# An antibody Fv on an aspartate/glutamate racemase family protein

The target, an aspartate/glutamate racemase family protein from Chelonobacter oris (the sequence may be one domain of it): MKTIGVIGGMSPESTALYYSKINRGVNLYLGKNHSADLLLHSVDFETIVELQKNGEWVQAGQLLAQSAVMLEKMGADGLLLAA

The starting binder, an antibody Fv made of a VH and a VL chain: VH: QVQLQESGPGLVKPSETLSLTCTVSGGSISIRFLNWGWIRQPPGKGLEWIGSIDHSGSTNYNPSLKSRVTISVDTSKNQFSLKMNSMTAADTAVYYCARELINIDLETGEGIILLAEYWGQGTLVTVSS VL: QSALTQPPSVSGAPGQRVAISCTGSSANIGAKYGVHWYQQLPRTAPKLLIYGNKYRSSGVPDRFSGSQSGTSASLVITGLQPEDEADYFCQSYDDSLKALVFGTGTKVTVL

The predicted pose of the binder on its target:
């Protein structure tokens, strides 16, 4: 795995923890100043929350699927969900 | 742009196992928030969801079929497959593969399968001696 | 596993209005994850027509509309055209079965 893709923003706080944990894990494994090669799409949390609350499940799912497709096209070799 | 194509034998003997493969082109099978499912339609009848598989290899099956169905994924070939044991004449149907849109309920943490977005053309499977 | 209930057939003359009901339960339509509709033209695969109760898929003309109320949903076709002659299926997620459930299907005949 070369580039890690992350879909985050749900919440921003949990995503920050994921970011730190991923980089710490890579550094512990590789040593020196190694960090993750990482692509993050942080969605607007309120956008997803409001869509689900209003029963717009398909639109919410489409936004998340679009994020996943975009990260793959940008070269992510694997996708994580920080939620 | 995503295309799905079913392949496999059109004829299966009673009590034997059906094995079908769906080849996905125009997109990766390993994408989150997309599931890969199987749906069948007996001639002149309605649609029955068989089950689906997610990006992690986790499966959901129609409870009425669960005991004889296995869905699997081969990411190296960008394919997913259906095996259905103990076939009978009642299993004669057109079998469709499909891409399913999903969501996660942020309140409960549970996965939801929403709809079948793209469908293959279907393949008729006849169960006959 | 239960199916969503639809009338077996409806018919109308060109230019007329037809409506297709879809009746479910609190576990499926009533859970409000959305009702979706598929059009199946003769000898073809189903195609997503309406999603999220009321939204049309790309290329679907605005004479197709959908709605949901309680544990039921409806697909309405106005200005009925000969090419609308097809089978129509509703679909919902069933939260108790953790499964997709389809309607029994409705054949629309254009007279």
């Amino acid at each position: 795995m070369k580039t890690i893709g992350v879909i985050g923003g749900m919440s921003p706080e949990s995503t920050a923890l994921y970011y730190s944990k991923i980089n710490r894990g890579v550094n512990l494994y590789l040593g020196k100043n190694h960090s993750a090669d990482l692509l993050l799409h942080s969605v607007d949390f309120e956008t997803i929350v409001e869509l689900q609350k209003n029963g717009e499940w398909v639109q919410a799912g489409q936004l998340l699927a679009q994020s996943a497709v975009m990260l793959e096209k940008m070269g992510a070799d694997g996708l994580l969900l920080a939620a | 742009q995503v295309q799905l194509q079913e392949s496999g034998p059109g004829l299966v003997k009673p009590s034997e196992t059906l094995s079908l493969t769906c080849t996905v082109s125009g997109g990766s099978i390993s994408i989150r928030f997309l599931n890969w499912g199987w749906i069948r339609q007996p001639p002149g009848k309605g649609l029955e969801w068989i089950g689906s598989i997610d990006h992690s290899g986790s499966t959901n099956y129609n409870p009425s079929l669960k005991s004889r169905v296995t869905i699997s994924v081969d990411t190296s070939k960008n394919q997913f497959s259906l095996k259905m044991n103990s076939m009978t004449a009642a299993d004669t149907a057109v079998y469709y593969c499909a891409r399913e849109l999903i969501n996660i309920d942020l309140e409960t943490g549970e996965g939801i399968i929403l709809l079948a977005e793209y469908w293959g053309q279907g393949t008729l499977v006849t169960v006959s001696s | 596993q239960s199916a969503l209930t639809q009338p077996p057939s409806v018919s109308g003359a060109p230019g007329q209005r037809v409506a297709i009901s879809c009746t479910g339960s609190s576990a499926n339509i009533g859970a409000k994850y959305g009702v979706h509709w598929y059009q199946q033209l003769p000898r073809t695969a189903p195609k997503l027509l309406i999603y999220g109760n009321k939204y049309r898929s790309s290329g679907v003309p605005d004479r197709f509309s959908g709605s949901q109320s309680g544990t039921s949903a409806s697909l309405v076709i106005t200005g009925l055209q000969p090419e609308d002659e097809a089978d129509y299926f509703c679909q919902s997620y069933d939260d108790s079965l953790k499964a997709l459930v389809f309607g029994t299907g409705t054949k629309v005949t254009v007279l």

Where does the starting binder sit? CDR-H1 of VH lies against a greasy patch of the target, made of strand residues such as L79 and L81 and helix residues A65, A68 and V69, with the acidic E72 at its edge. CDR-H3 reaches across to the target's Q52, W57 and V58. VL covers the far side of W57 and V58 and touches E56. Residues are numbered sequentially along each chain, not by an antibody scheme.

How far can the answers be trusted? The structures and the changes in binding are all computed; none has been measured. Each round tries one or more swaps on the parent, the best design so far.

## VL Y33K

Y33 sits in CDR-L1, where its ring rests on the target's W57. This swap puts a long, positively charged chain there. After Y33K, how well is this binder predicted to bind?

Probably less well than before, so the parent keeps Y33. In the model K33 still lies against W57. Lysine has neither the ring nor the hydroxyl of tyrosine, and that loss may be the cost.

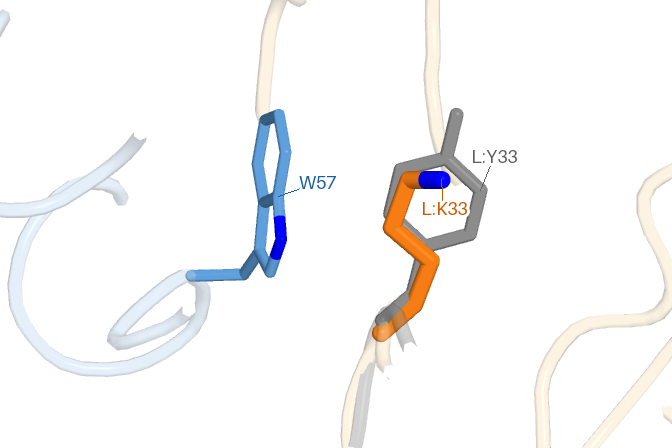
Close-up of VL Y33K beside the target's W57, with the old side chain in gray, the new one in orange and the target in blue. Here and below, any dashes link polar atoms that lie close in one sampled model; some don't hold up in repeat predictions, and the text doesn't count them.

## VH L115I + VL Y33I

L115, in CDR-H3, packs against the target's V58, while VL Y33 covers W57. Both become isoleucine. Does the L115I + Y33I variant hold on to the target more tightly, by prediction?

Seemingly not; its predicted grip loosens, and the parent stays. Both isoleucines keep their old partners and VL K32 now packs on W57, but VL Y55 loses its hydrogen bond to E56. That lost bond may contribute; the pair cannot be separated.

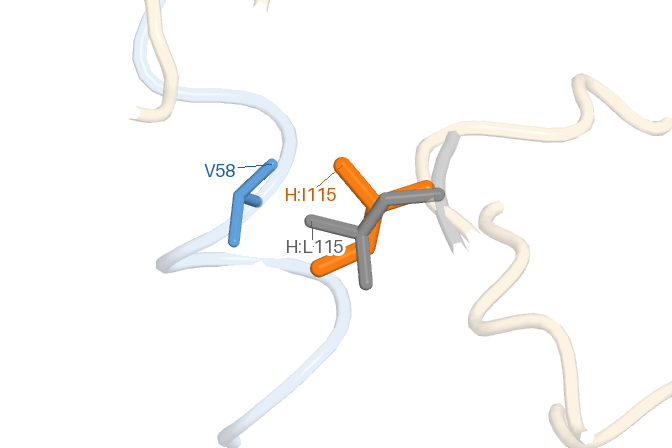
Close-up of VH L115I beside the target's V58.

## VH L115S

The same leucine on V58 now becomes serine, which is small and polar. Is the L115S variant predicted to be a poorer binder of the target than the parent?

Yes, and by a wide margin, so L115 remains. The model offers no trustworthy placement for S115. A likely reason is that serine has too little greasy surface to cover V58.

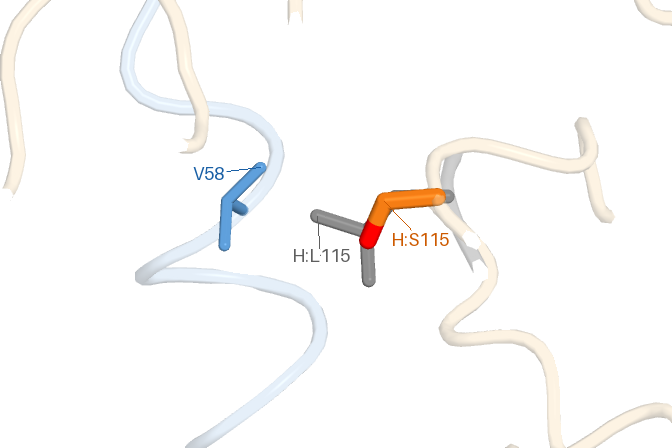
Close-up of VH L115S near the target's V58, with the variant laid onto the parent's pose.

## VH I31N + I104V

I31, in CDR-H1, packs on the target's A68, V69 and E72. I104, in CDR-H3, uses its backbone to hydrogen-bond Q52. One swap brings in a polar amide, the other trims a greasy side chain slightly. Does I31N + I104V make the predicted association less stable?

Yes, much less stable by prediction, and neither swap is kept. Neither new residue can be placed reliably. Asparagine is a poor chemical match for A68 and V69, which may matter, but the pairing hides each swap's share.

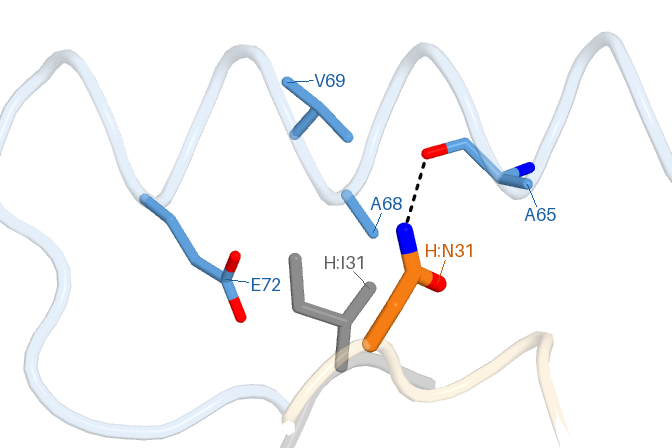
Close-up of VH I31N with the target's A65, A68, V69 and E72.

## VL Y33F

Phenylalanine keeps the ring that tyrosine lays on the target's W57 and drops only the hydroxyl. How should Y33F be ranked against the parent in predicted binding?

Far below it, so Y33 stays. The position of F33 is too uncertain to read contacts from. The hydroxyl appears to matter, yet the parent's listed contacts show only packing here, so they do not explain so large a drop.

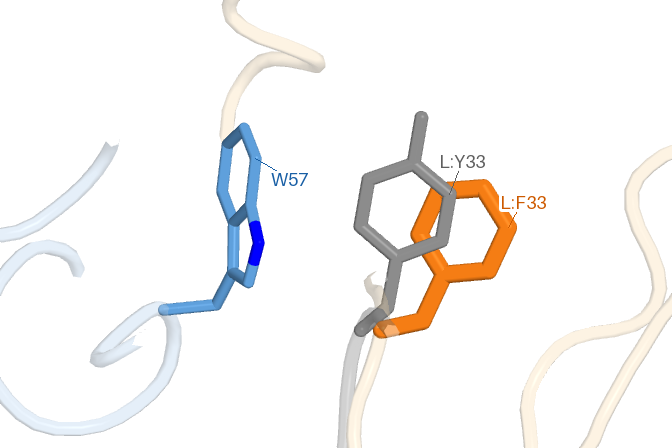
Close-up of VL Y33F near the target's W57, with the variant laid onto the parent's pose.

## VH I31H

Back in CDR-H1, I31 covers A68 and V69 and reaches E72 on the target. Histidine could in principle suit the acidic E72, but it is more polar than isoleucine. After I31H, how well is this binder predicted to bind?

Probably far less well than before; I31 is retained. H31 has no dependable position in the model. The likeliest inference is that the greasy contact with A68 and V69 is worth more than a possible attraction to E72.

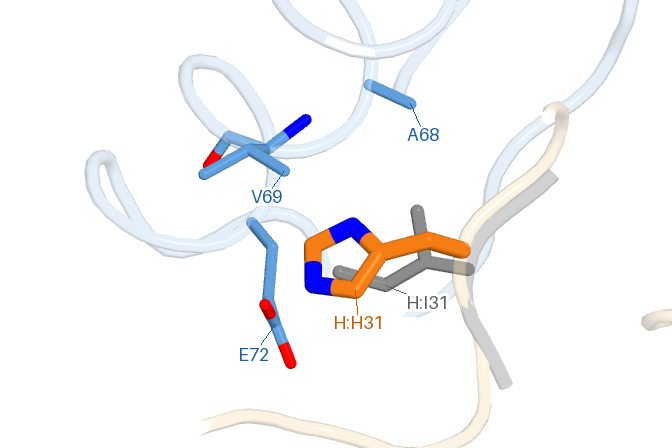
Close-up of VH I31H with the target's A68, V69 and E72, the variant laid onto the parent's pose.

## VH I31N + VL Y51L

Asparagine returns at I31, this time with a second swap in VL. There, framework residue Y51 packs on the target's V58 and becomes leucine. Does the I31N + Y51L variant hold on more tightly, by prediction?

Seemingly not; the predicted grip loosens and the parent is unchanged. Neither new side chain is placed with confidence. Polar N31 facing a greasy patch is again a plausible weakness, though Y51L may share the blame.

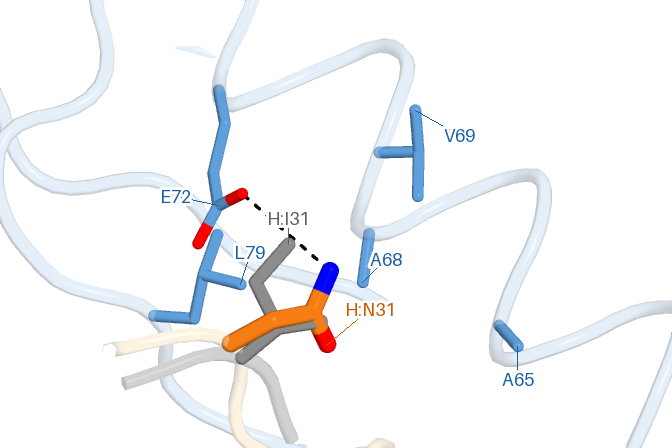
Close-up of VH I31N with the target's A65, A68, V69, E72 and L79.

## VH N103W

N103, in CDR-H3, hydrogen-bonds Q52 and the backbone of W57 on the target, and packs on W57 too. Tryptophan exchanges this small polar group for a broad aromatic one. Is the N103W variant predicted to be a poorer binder than the parent?

No, it is predicted to be a better binder, and W103 joins the parent. W103 packs on W57, A60 and L64, in place of the asparagine's hydrogen bonds. Nearby, I104 gives up its backbone bond to Q52 and packs on L81, while R32 and F33 each lose a contact. The wider greasy cover probably outweighs these losses.

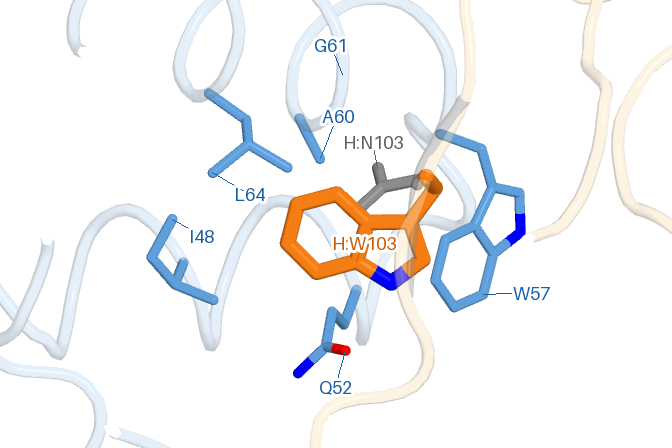
Close-up of VH N103W with the target's I48, Q52, W57, A60, G61 and L64.

## VH R32Y + L101G

In the new parent, the side chain of CDR-H1 R32 hydrogen-bonds the backbone of the target's L79 and packs on that residue. L101, in CDR-H3, packs on V58, G61 and Q62. Does R32Y + L101G make the predicted association less stable?

Yes, far less stable by prediction, so both original residues stay. Neither replacement settles into a credible position. Glycine has no side chain to fill leucine's place, a probable loss, but the part played by R32Y is unknown.

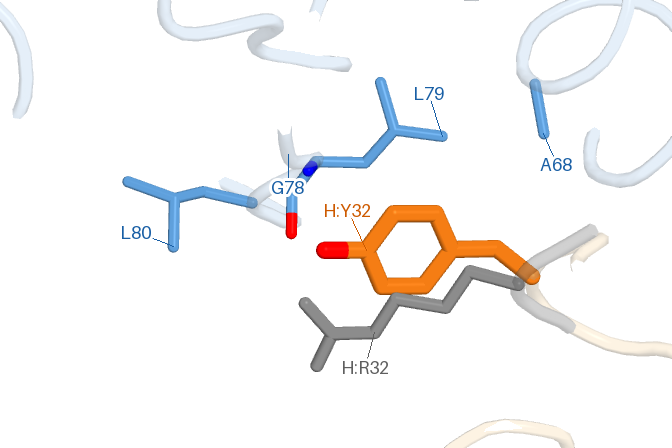
Close-up of VH R32Y with the target's A68, G78, L79 and L80, the variant laid onto the parent's pose.

## VH I104F

I104 now packs on the target's L81. Phenylalanine is also greasy, but bulkier and flat. How should I104F be ranked against the parent in predicted binding?

Below it, so I104 stays. F104 makes only glancing contact with Q52 and L64 and leaves L81. Its neighbor L106 trades M10 for Q52, and I112 gains W57. The larger ring probably fits poorly in the space isoleucine fills.

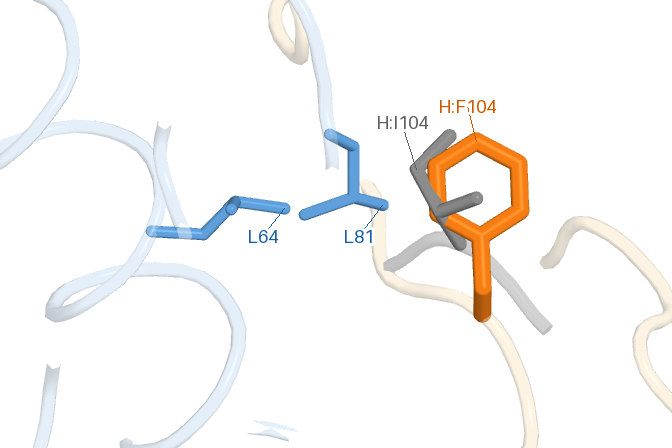
Close-up of VH I104F with the target's L64 and L81.

## VH L114F + VL Y55W

L114, in CDR-H3, packs on the target's W57. VL Y55, in CDR-L2, packs on E56 and hydrogen-bonds it. Both receive larger aromatic groups. After L114F + Y55W, how well is this binder predicted to bind?

Probably far less well than before, and neither swap is carried forward. The model cannot settle where F114 or W55 goes. Extra bulk could be the problem at either site, and this round does not say which.

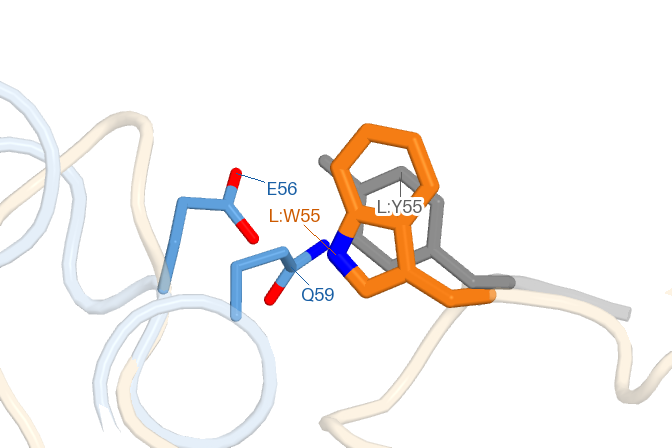
Close-up of VL Y55W with the target's E56 and Q59, the variant laid onto the parent's pose.

## VH I104K + L106H

These CDR-H3 neighbors both face greasy parts of the target: I104 packs on L81, and L106 on M10 and A83. The swaps bring in a charged lysine and a polar histidine. Does the I104K + L106H variant hold on more tightly, by prediction?

Seemingly not; its predicted grip loosens greatly, and the parent stands. Neither residue has a reliable pose. Placing charge and polarity against greasy partners is the probable fault, without showing which swap costs more.

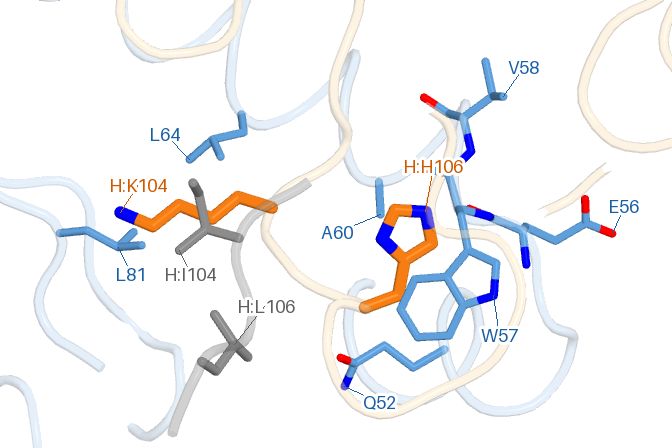
Close-up of VH I104K + L106H with the target's Q52, E56, W57, V58, A60, L64 and L81, the variant laid onto the parent's pose.

## VH L101W

L101 nestles against the target's V58, G61 and Q62. Tryptophan offers more surface but needs more room. Is the L101W variant predicted to be a poorer binder than the parent?

Yes, a much poorer one by prediction; L101 remains. No firm position emerges for W101. The space beside G61 may simply be too small for it.

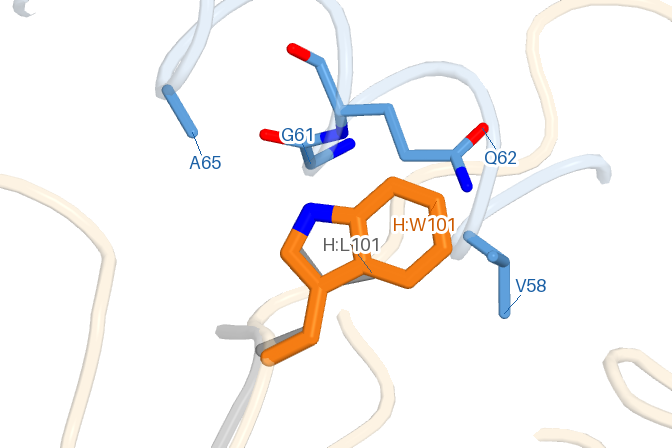
Close-up of VH L101W with the target's V58, G61, Q62 and A65, the variant laid onto the parent's pose.

## VH L114F

L114F now comes alone, with VL Y55 left intact. The leucine packs on the target's W57, and the swap offers it a ring instead. Does L114F make the predicted association less stable?

Yes, far less stable by prediction, so L114 is kept. F114 cannot be placed with assurance. Poor fit of the bulkier ring is a reasonable inference. This swap alone is enough for a large predicted loss, which leaves the effect of Y55W open.

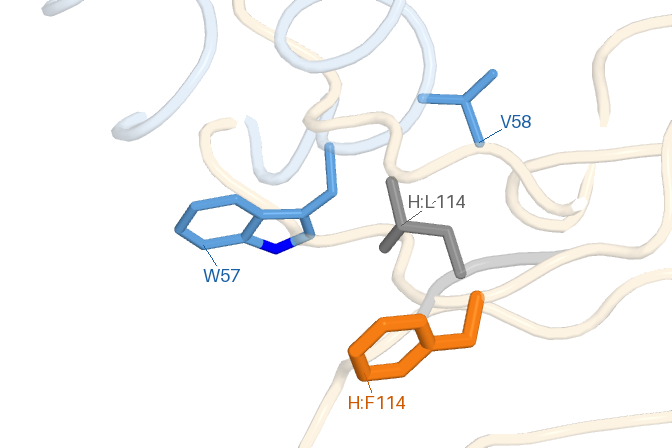
Close-up of VH L114F with the target's W57 and V58, the variant laid onto the parent's pose.

## VL Y51T

Y51, the framework residue, packs on the target's V58. Threonine is much smaller and has no ring. How should Y51T be ranked against the parent in predicted binding?

Above it: T51 joins W103 in the parent. T51 still packs on V58, and VH F33 gains contact with L79. The smaller side chain may let the surfaces settle together better, though the contacts explain the gain only in part.

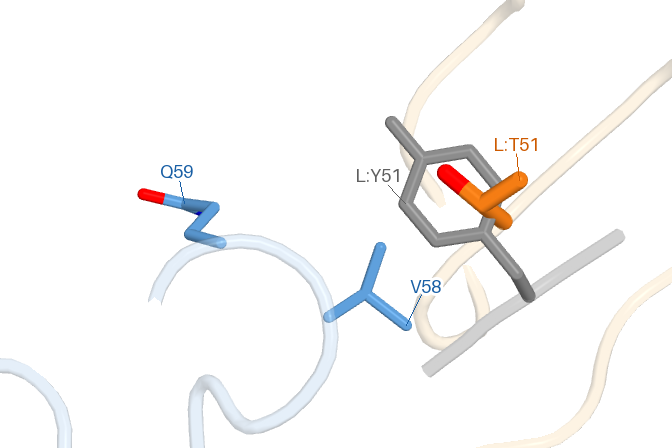
Close-up of VL Y51T with the target's V58 and Q59.

## VH I104F, with T51 in the parent

The earlier swap returns on a parent that now carries T51. I104 still packs on the target's L81. After I104F, how well is this binder predicted to bind?

Probably far less well than before, so I104 stays. F104 packs on L64 but loses L81, and L106 again leaves M10 for Q52. As before, the bulky ring seems a poor substitute for isoleucine.

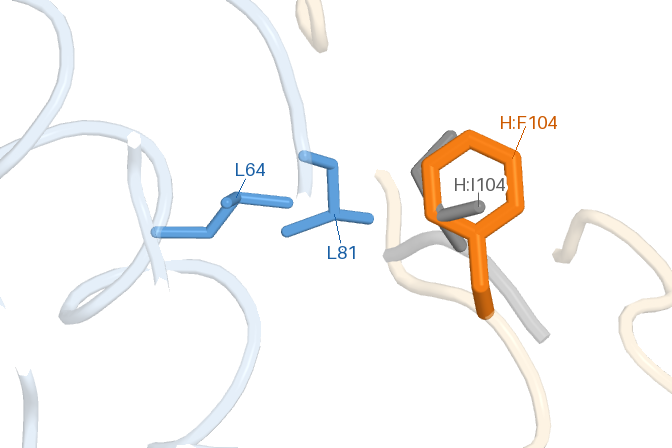
Close-up of VH I104F with the target's L64 and L81.

## VH R32S + L34F

Two CDR-H1 residues change. The side chain of R32 hydrogen-bonds the backbone of the target's L79 and packs on it, while L34 packs on A65. One swap shortens and removes charge; the other adds a ring. Does the R32S + L34F variant hold on more tightly, by prediction?

Seemingly yes, and both swaps enter the parent. S32 only grazes A68 and L79, and F34 still packs on A65. I31 leaves A68 but gains D77 and L79, and S28 packs on E72. The broader ring at 34 may help, but the gain belongs to the pair.

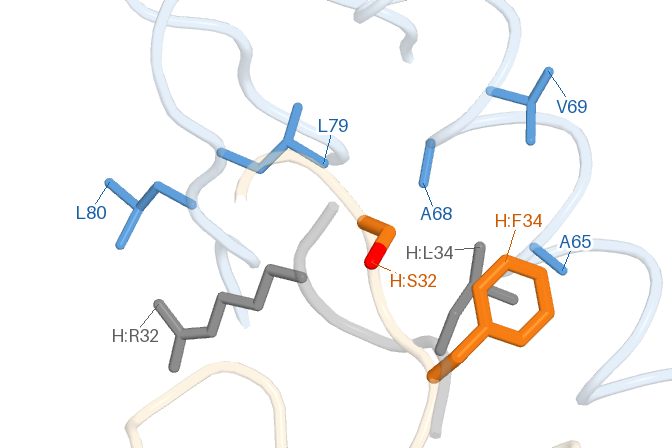
Close-up of VH R32S + L34F with the target's A65, A68, V69, L79 and L80.

## The best design

Which design stands at the end? The best is the parent left by this last round, carrying VH R32S, L34F and N103W with VL Y51T. It is predicted to bind far better than the starting binder, and its interface is modelled with confidence: VH: QVQLQESGPGLVKPSETLSLTCTVSGGSISISFFNWGWIRQPPGKGLEWIGSIDHSGSTNYNPSLKSRVTISVDTSKNQFSLKMNSMTAADTAVYYCARELIWIDLETGEGIILLAEYWGQGTLVTVSS VL: QSALTQPPSVSGAPGQRVAISCTGSSANIGAKYGVHWYQQLPRTAPKLLITGNKYRSSGVPDRFSGSQSGTSASLVITGLQPEDEADYFCQSYDDSLKALVFGTGTKVTVL

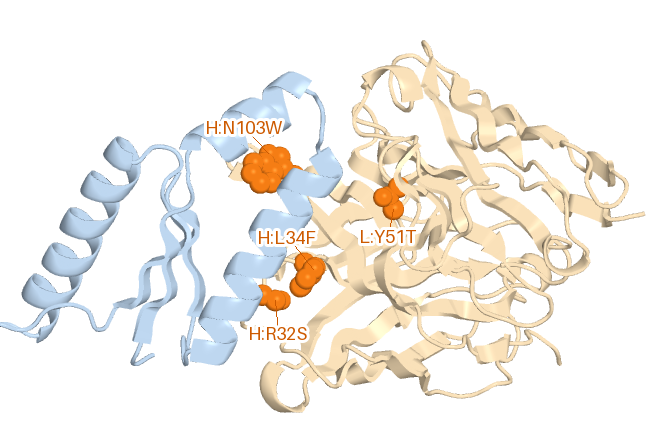
The whole final complex, with the target in pale blue, the binder in pale orange and the side chains that differ from the start as orange spheres.

## What this target wants from a binder

Which positions carry the interface? In the predictions, CDR-H3 does much of the work. Position 103 favors a broad aromatic: tryptophan covers W57, A60 and L64, and in the final model it also hydrogen-bonds Q52. Around it, L101, L114 and L115 favor leucine. Tryptophan at 101, phenylalanine at 114 and serine at 115 each lose heavily alone. I104 favors isoleucine, since phenylalanine loses in both parents; valine and lysine also lose there, but only alongside other swaps.

What does CDR-H1 need? A greasy side chain at 31 is favored: histidine fails alone, and asparagine fails in both of its pairings. Serine at 32 with phenylalanine at 34 is a favorable combination, though neither is proven alone. The arginine at 32 is evidently not essential in the predictions.

And VL? Y33 is best left as tyrosine, since even phenylalanine loses heavily. At 51, small threonine is favored over tyrosine beside V58. Y55 holds E56 in the final model, but its own swap was never isolated.

What should be avoided? The predictions disfavor polar side chains where I31 and L115 meet greasy target residues, and extra bulk at 101, 104 and 114. A larger side chain pays only where there is room for it, as at 103.